Substitutions in a minibinder against Cas2

The target was the CRISPR-associated endoribonuclease Cas2 from Halobacteria.

Target sequence: MFVVIVYDVRAGRTQEICNYLRRWLDWRQNSVFDGHLTQSEYERVLSWLQTFVNSGEQVLVYTTTRADTLDIEEIGDEREEKRFL

Starting binder sequence: NQRARRRRLFRRIARIVLRAIFRIIARRNGRRGTLVVVVQDDDGEVTVYTNNGEPIDDETPAAIRPFLRALRRFHAWFRRNRDDDDDDDDDDD

Every structure and binding outcome below was computed, and none was measured.

The first mutant was Asn29Tyr/Gly30Tyr/Arg32Asp, and the predicted verdict was a large loss. In this binder loop, the Gly30 backbone had hydrogen-bonded to target Gln58. Glycine permits turns that other residues resist, but no reliable binding arrangement emerged, leaving the cause uncertain.

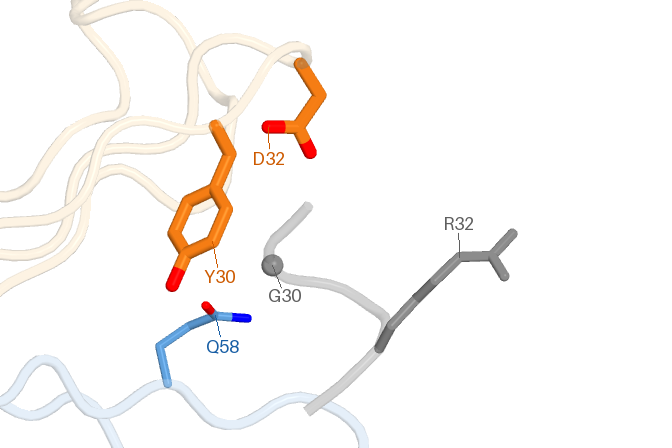
Gly30Tyr and Arg32Asp overlaid on the earlier complex near target Gln58, with old side chains gray, new ones orange and target residues blue. Each close-up shows one of several predicted models, with close polar atoms joined by dashes; the description keeps to bonds found in a majority of the models.

After Gln40Asp/Arg79Gln, the modelled interface was much less stable than the starting one. Gln40, on the binder's first strand, had packed against and hydrogen-bonded to target Tyr62 while pairing backbones with target Thr63. The shorter, charged aspartate kept none of this. In the second helix, Gln79 gained a hydrogen bond to the target's Arg66 backbone, apparently too little compensation.

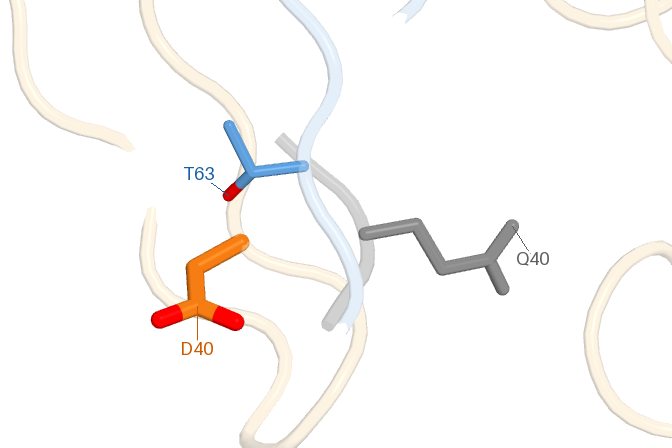
Gln40Asp beside target Thr63.

In the Ala26Ile/Arg82Gln mutant, predicted binding was far weaker than in the incumbent, still the starting design. Ala26, in the first helix, had rested against target Gln58, whereas Arg82 had no lasting contact. A branched side chain may fit poorly at position 26, but the mutant could not be placed reliably.

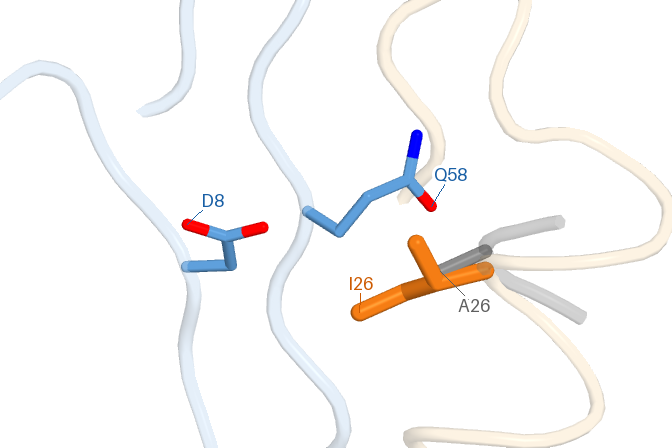
Ala26Ile overlaid on the earlier complex near target Asp8 and Gln58.

Ala14Leu/Arg15Tyr was predicted to bind better and became the incumbent. In the first helix, Leu14 reached target Phe2 and Tyr62, where alanine had only grazed Phe2. Arg15 had formed a salt bridge with target Asp34 but lay near the like-charged target Arg28. Tyr15 hydrogen-bonded to that aspartate and packed against target Val4, Arg28 and Val32. Together, the substitutions probably added nonpolar contact while easing repulsion.

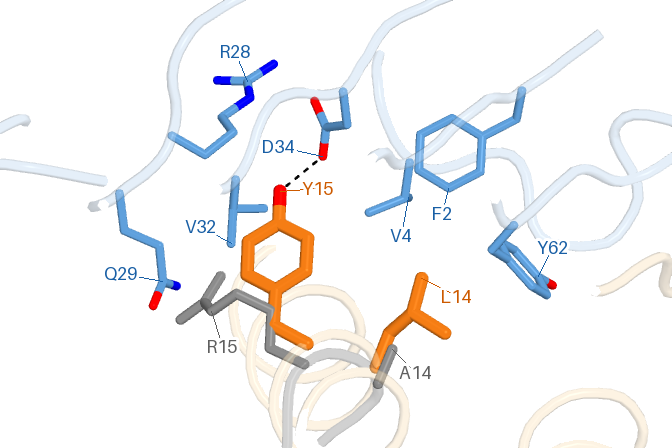
Ala14Leu and Arg15Tyr among target Phe2, Val4, Arg28, Val32, Asp34 and Tyr62.

For Thr34Leu/Leu35Ile, the computed verdict was neutral, and the incumbent stayed. Leu34 kept the first strand's backbone pairing with target Val59, added pairing with Glu57 and exchanged target Val53 for Gln58 as a packing partner. Ile35 traded target Val59 for Leu49 and Val53. The packing seemed mostly redistributed.

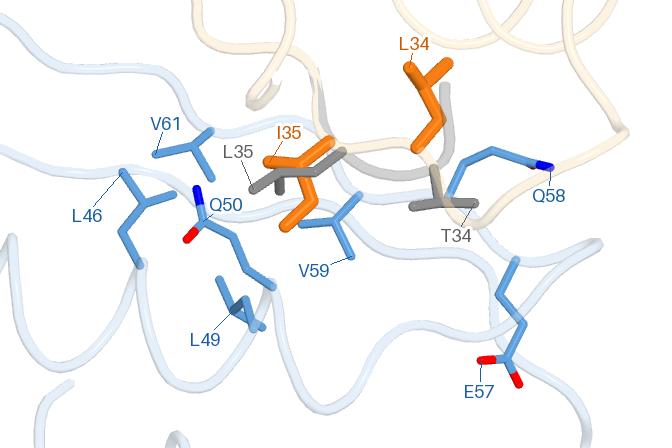
Thr34Leu and Leu35Ile near target Leu49, Gln50, Glu57, Gln58 and Val59.

After Arg11Leu/Asn51Ala, the modelled interface was about as stable as before, and neither substitution was kept. Leu11, in the first helix, met target Phe2 but gave up both attraction to target Asp34 and repulsion from target Arg28, changes that may have cancelled. In a loop, Ala51 engaged target Gln50, which asparagine had only brushed.

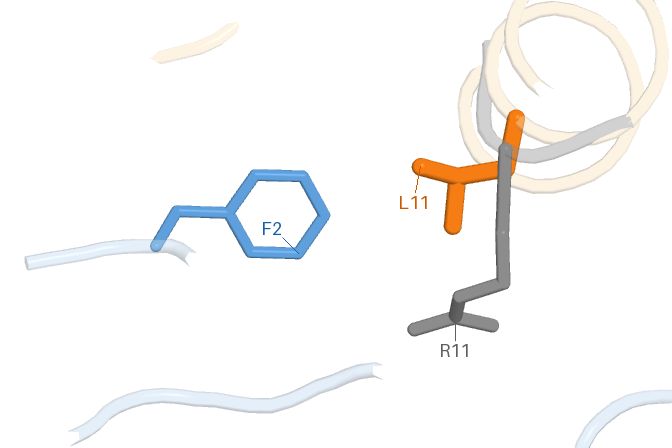
Arg11Leu beside target Phe2.

In the Phe10Leu/Arg82Met mutant, predicted binding was about as strong as in the incumbent, which remained. Neither residue at binder position 10 held a lasting contact. Met82 reached target Phe2 from the second helix, without evident benefit.

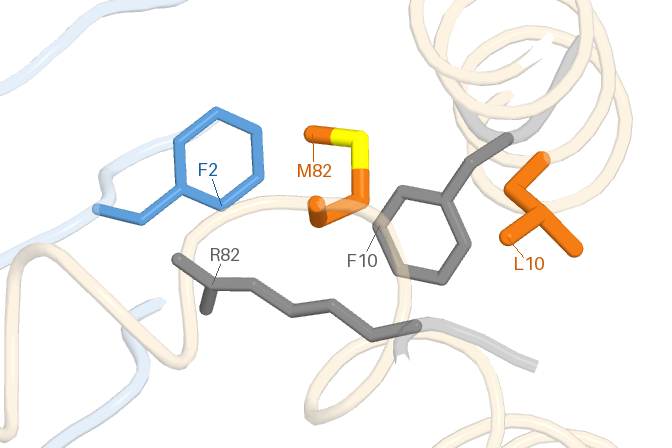
Phe10Leu and Arg82Met with target Phe2.

Tyr15Lys/Arg19Ser/Gly33Asn/Val38Ala was predicted to bind far worse. Lys15 lost tyrosine's packing and its bond to target Asp34, Ser19 lost hydrogen bonds to target Gln29 and Asn30, and Asn33 lost the loop's backbone bond to target Gln58. Ala38 preserved strand pairing but no longer reached target Leu60 and Tyr62. No single substitution could be blamed.

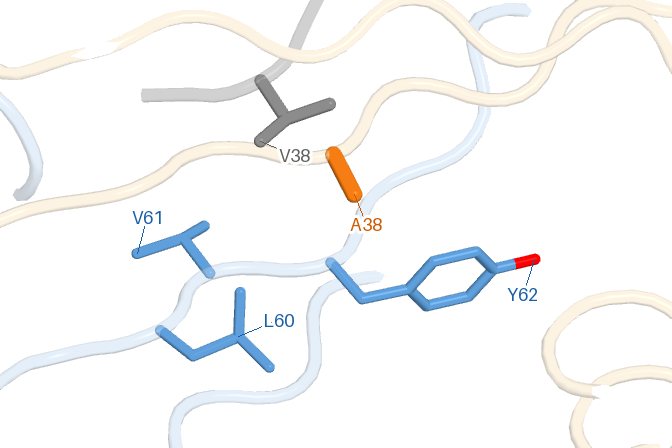
Val38Ala opposite target Leu60, Val61 and Tyr62.

For Asn29Leu/Leu35Ile, the predicted verdict was neutral, and the pair was set aside. Binder loop position 29 still lacked a stable partner. Ile35 stayed against target Gln50 and swapped target Val59 for Leu49, apparently an even trade of nonpolar neighbours.

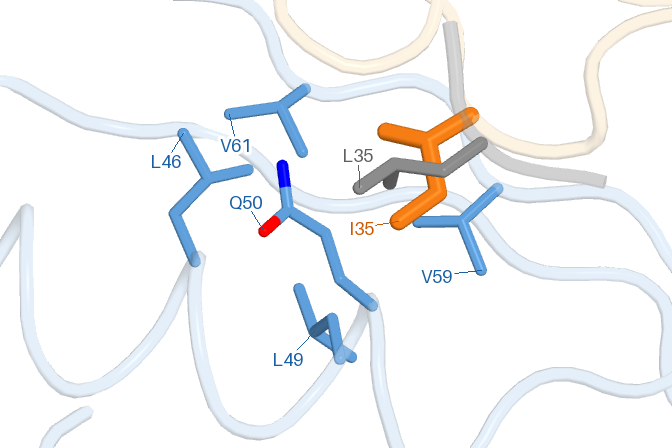
Leu35Ile near target Leu49, Gln50 and Val59.

After Arg19Lys/Phe22Leu/Ala26Lys/Gln40Val, the modelled interface was more stable, and all four were carried forward. Along the first helix, Lys19 kept a hydrogen bond to target Gln29, though not to Asn30. Leu22 retained target Val6, Tyr7, Gln58 and Val59 but released Asp8 and Leu60, while Lys26 formed a salt bridge with that aspartate. The smaller leucine may have made room for the lysine. Val40, a residue well suited to strands, lost the hydrogen bond to target Tyr62 but kept the packing and extended backbone pairing to target Thr65. The gain belonged to the set.

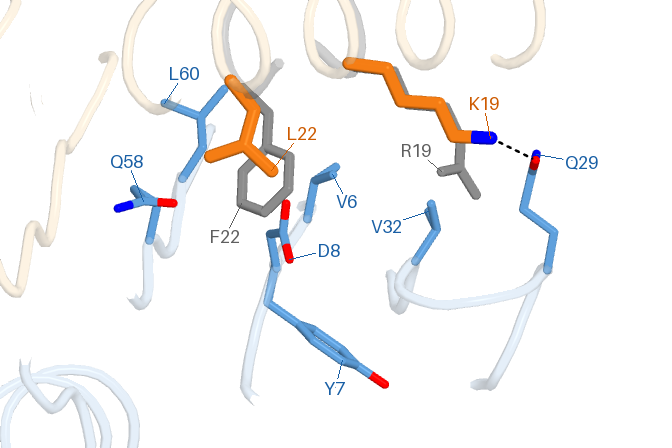
Phe22Leu and Arg19Lys near target Val6, Tyr7, Asp8, Gln29 and Gln58.

In the Lys26Ser/Gly33His/His75Gln mutant, predicted binding was weaker than in the new incumbent. Ser26 hydrogen-bonded to target Gln58 but lacked the charge for a salt bridge with target Asp8. His33 made a backbone bond to target Gln58, and Gln75, in the second helix, met target Thr69. These additions apparently fell short of what was lost.

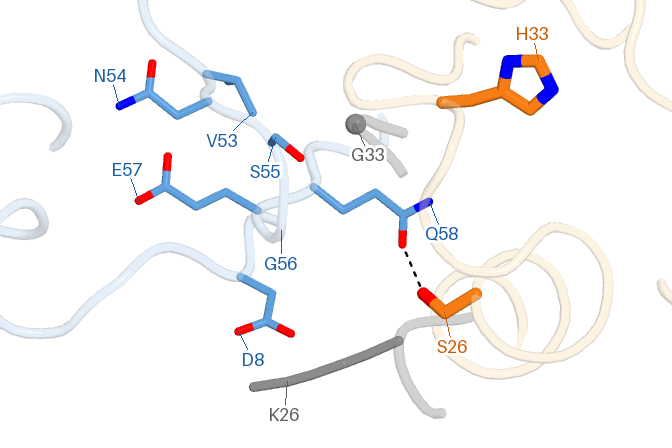
Lys26Ser and Gly33His near target Asp8 and Val53 through Gln58.

Arg32Leu/Val48Thr/Asn51Tyr was expected to bind far worse. Binder loop residues Arg32 and Asn51 had made backbone bonds, the former to target Gly56 and Gln58, the latter to target Gln50. These vanished as the binder settled into a different arrangement, with second-strand Thr48 bonding to target Gln50 instead. The loops may have helped to position the binder.

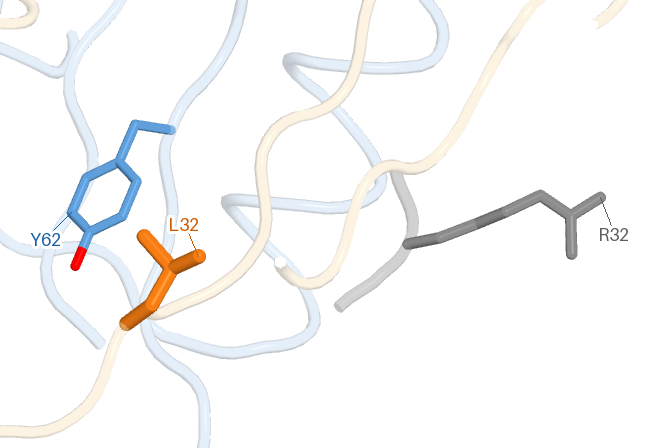
Arg32Leu near target Tyr62, with the old binder overlaid on the new arrangement.

For Ile21Ala/Val36Gln, the computed verdict was a loss. Ile21 in the first helix and Val36 in the first strand had both leaned on target Leu60. Alanine scarcely reached it, and glutamine lost both that packing and the backbone pairing with target Val61. This patch seemed to prefer sizeable nonpolar partners.

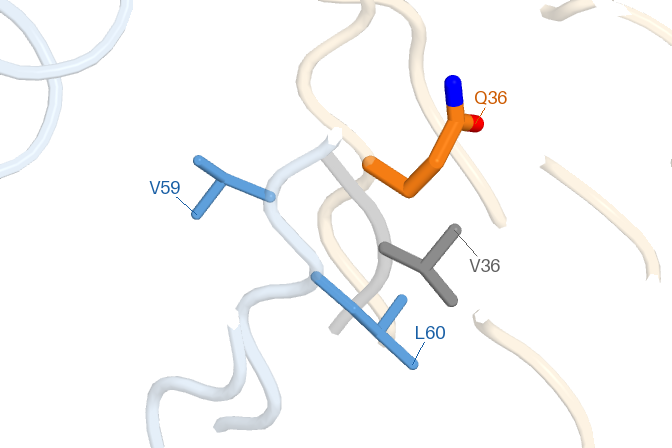
Val36Gln beside target Val59 and Leu60.

After Leu18Ala/Pro55Leu, the modelled interface was less stable. From the first helix, Leu18 had covered target Val4, Val6, Leu60 and Tyr62, a hydrophobic surface that alanine was probably too small to fill. Binder loop position 55 made no lasting contact in either form.

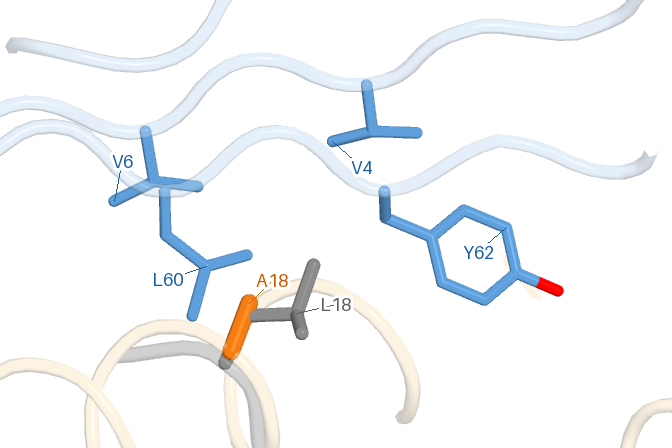
Leu18Ala facing target Val4, Val6, Leu60 and Tyr62.

In the Gly33Lys/Leu35Ile mutant, predicted binding was stronger than in the incumbent, which it replaced. Where glycine had only skimmed the target, Lys33 lay along target Val53 and Asn54 and hydrogen-bonded to the target's Gln50 backbone. Ile35 exchanged target Val59 for Val53. The earlier neutral mutants containing Leu35Ile suggested that lysine's reach mattered, although Gly33Lys was never tested alone.

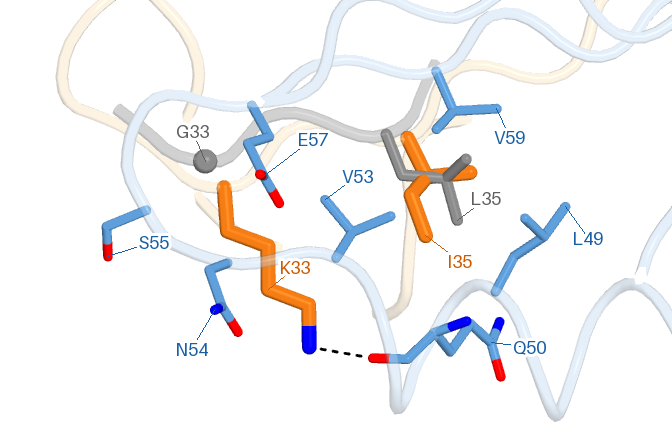
Gly33Lys and Leu35Ile near target Leu49, Gln50, Val53 and Asn54.

Arg32Gln/Val39Thr/Val48Ala was predicted to bind better and was carried forward. Gln32 preserved the backbone bonds to target Gly56 and Gln58, while first-strand Thr39 gave up packing against target Thr63, Arg66 and Ala67. Val48 had touched target Phe84, whereas Ala48 packed and paired backbones with target Leu85. Closer pairing with the target's tail may have outweighed the losses, but the substitutions were not separated.

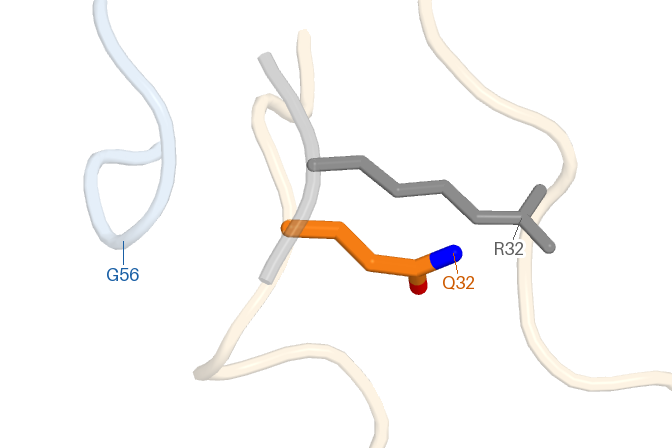
Arg32Gln beside target Gly56.

For Leu18Phe/Thr50Asp, the predicted verdict was a large loss. Phe18 touched the same target residues as leucine, but the binder shifted and its Leu14 left target Tyr62. On the second strand, Asp50 lost threonine's backbone pairing with target Arg83 and packing against target Leu85. Either the ring's bulk or aspartate's poor fit to strands could have contributed.

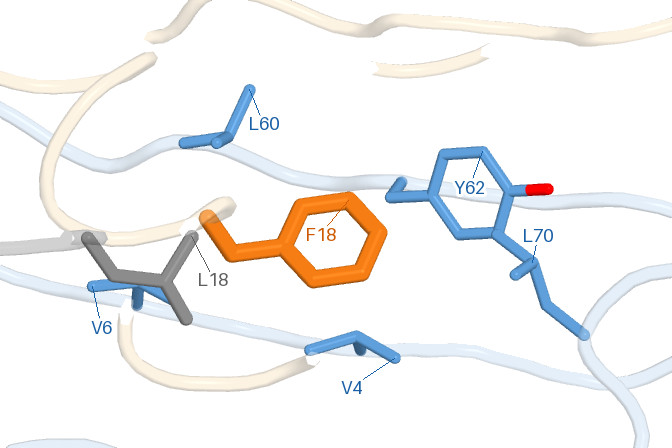
Leu18Phe among target Val4, Val6, Leu60, Tyr62 and Leu70.

After Leu18Val/Lys19Arg/Lys26Tyr, the modelled interface was much less stable. The shorter Val18 no longer reached target Val4 or Tyr62, Arg19 bonded to the target's Asn30 backbone in place of Gln29, and Tyr26 lost target Asp8. Binder Gln32 also lost its backbone bonds, suggesting that changes along the helix had unsettled the following loop.

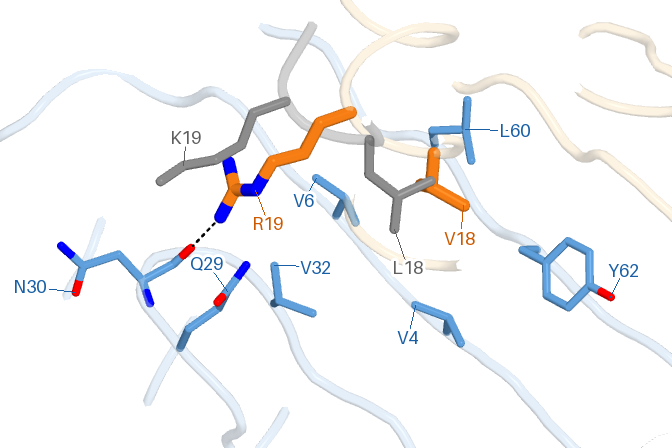
Leu18Val and Lys19Arg near target Val4, Val6, Gln29, Asn30, Leu60 and Tyr62.

The best design was therefore the incumbent established by Arg32Gln/Val39Thr/Val48Ala, which also carried Ala14Leu/Arg15Tyr, Arg19Lys/Phe22Leu/Ala26Lys/Gln40Val and Gly33Lys/Leu35Ile. Its interface was modelled with confidence, and it was predicted to bind far better than the starting design.

Final binder sequence: NQRARRRRLFRRILYIVLKAILRIIKRRNGRQKTIVVVTVDDDGEVTAYTNNGEPIDDETPAAIRPFLRALRRFHAWFRRNRDDDDDDDDDDD

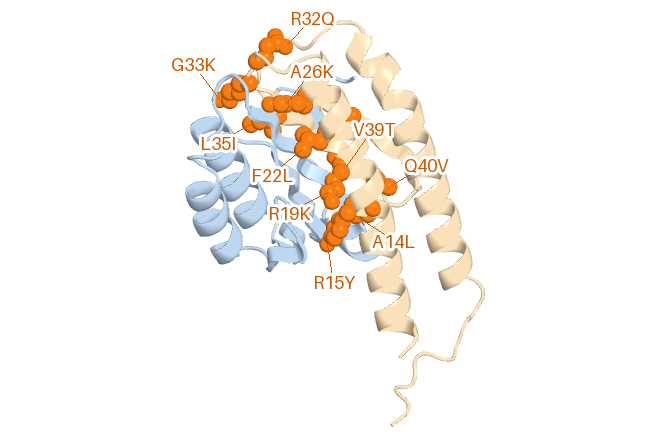
The whole final complex, with the target pale blue, the binder pale orange and side chains that differ from the start as orange spheres.

Overall, the predictions favored a helix covering the target's hydrophobic sheet, with leucines at binder positions 14, 18 and 22 and isoleucine at 21. Around that core they favored Tyr15 beside target Arg28 and Asp34, and lysines at binder positions 19, 26 and 33, reaching target Gln29, Asp8 and Gln50 respectively. They also favored two paired strands: binder Thr34, Val36, Val38 and Val40 along target Glu57 through Thr65, and binder Ala48 and Thr50 against the target's tail.

The changes to avoid were inferred from mutants with several substitutions each. The predictions disfavored smaller or bulkier replacements for binder Leu18, alanine at 21 or 38, glutamine at 36, aspartate at 40 or 50, and large hydrophobic or aromatic residues at loop positions 30, 32 and 51.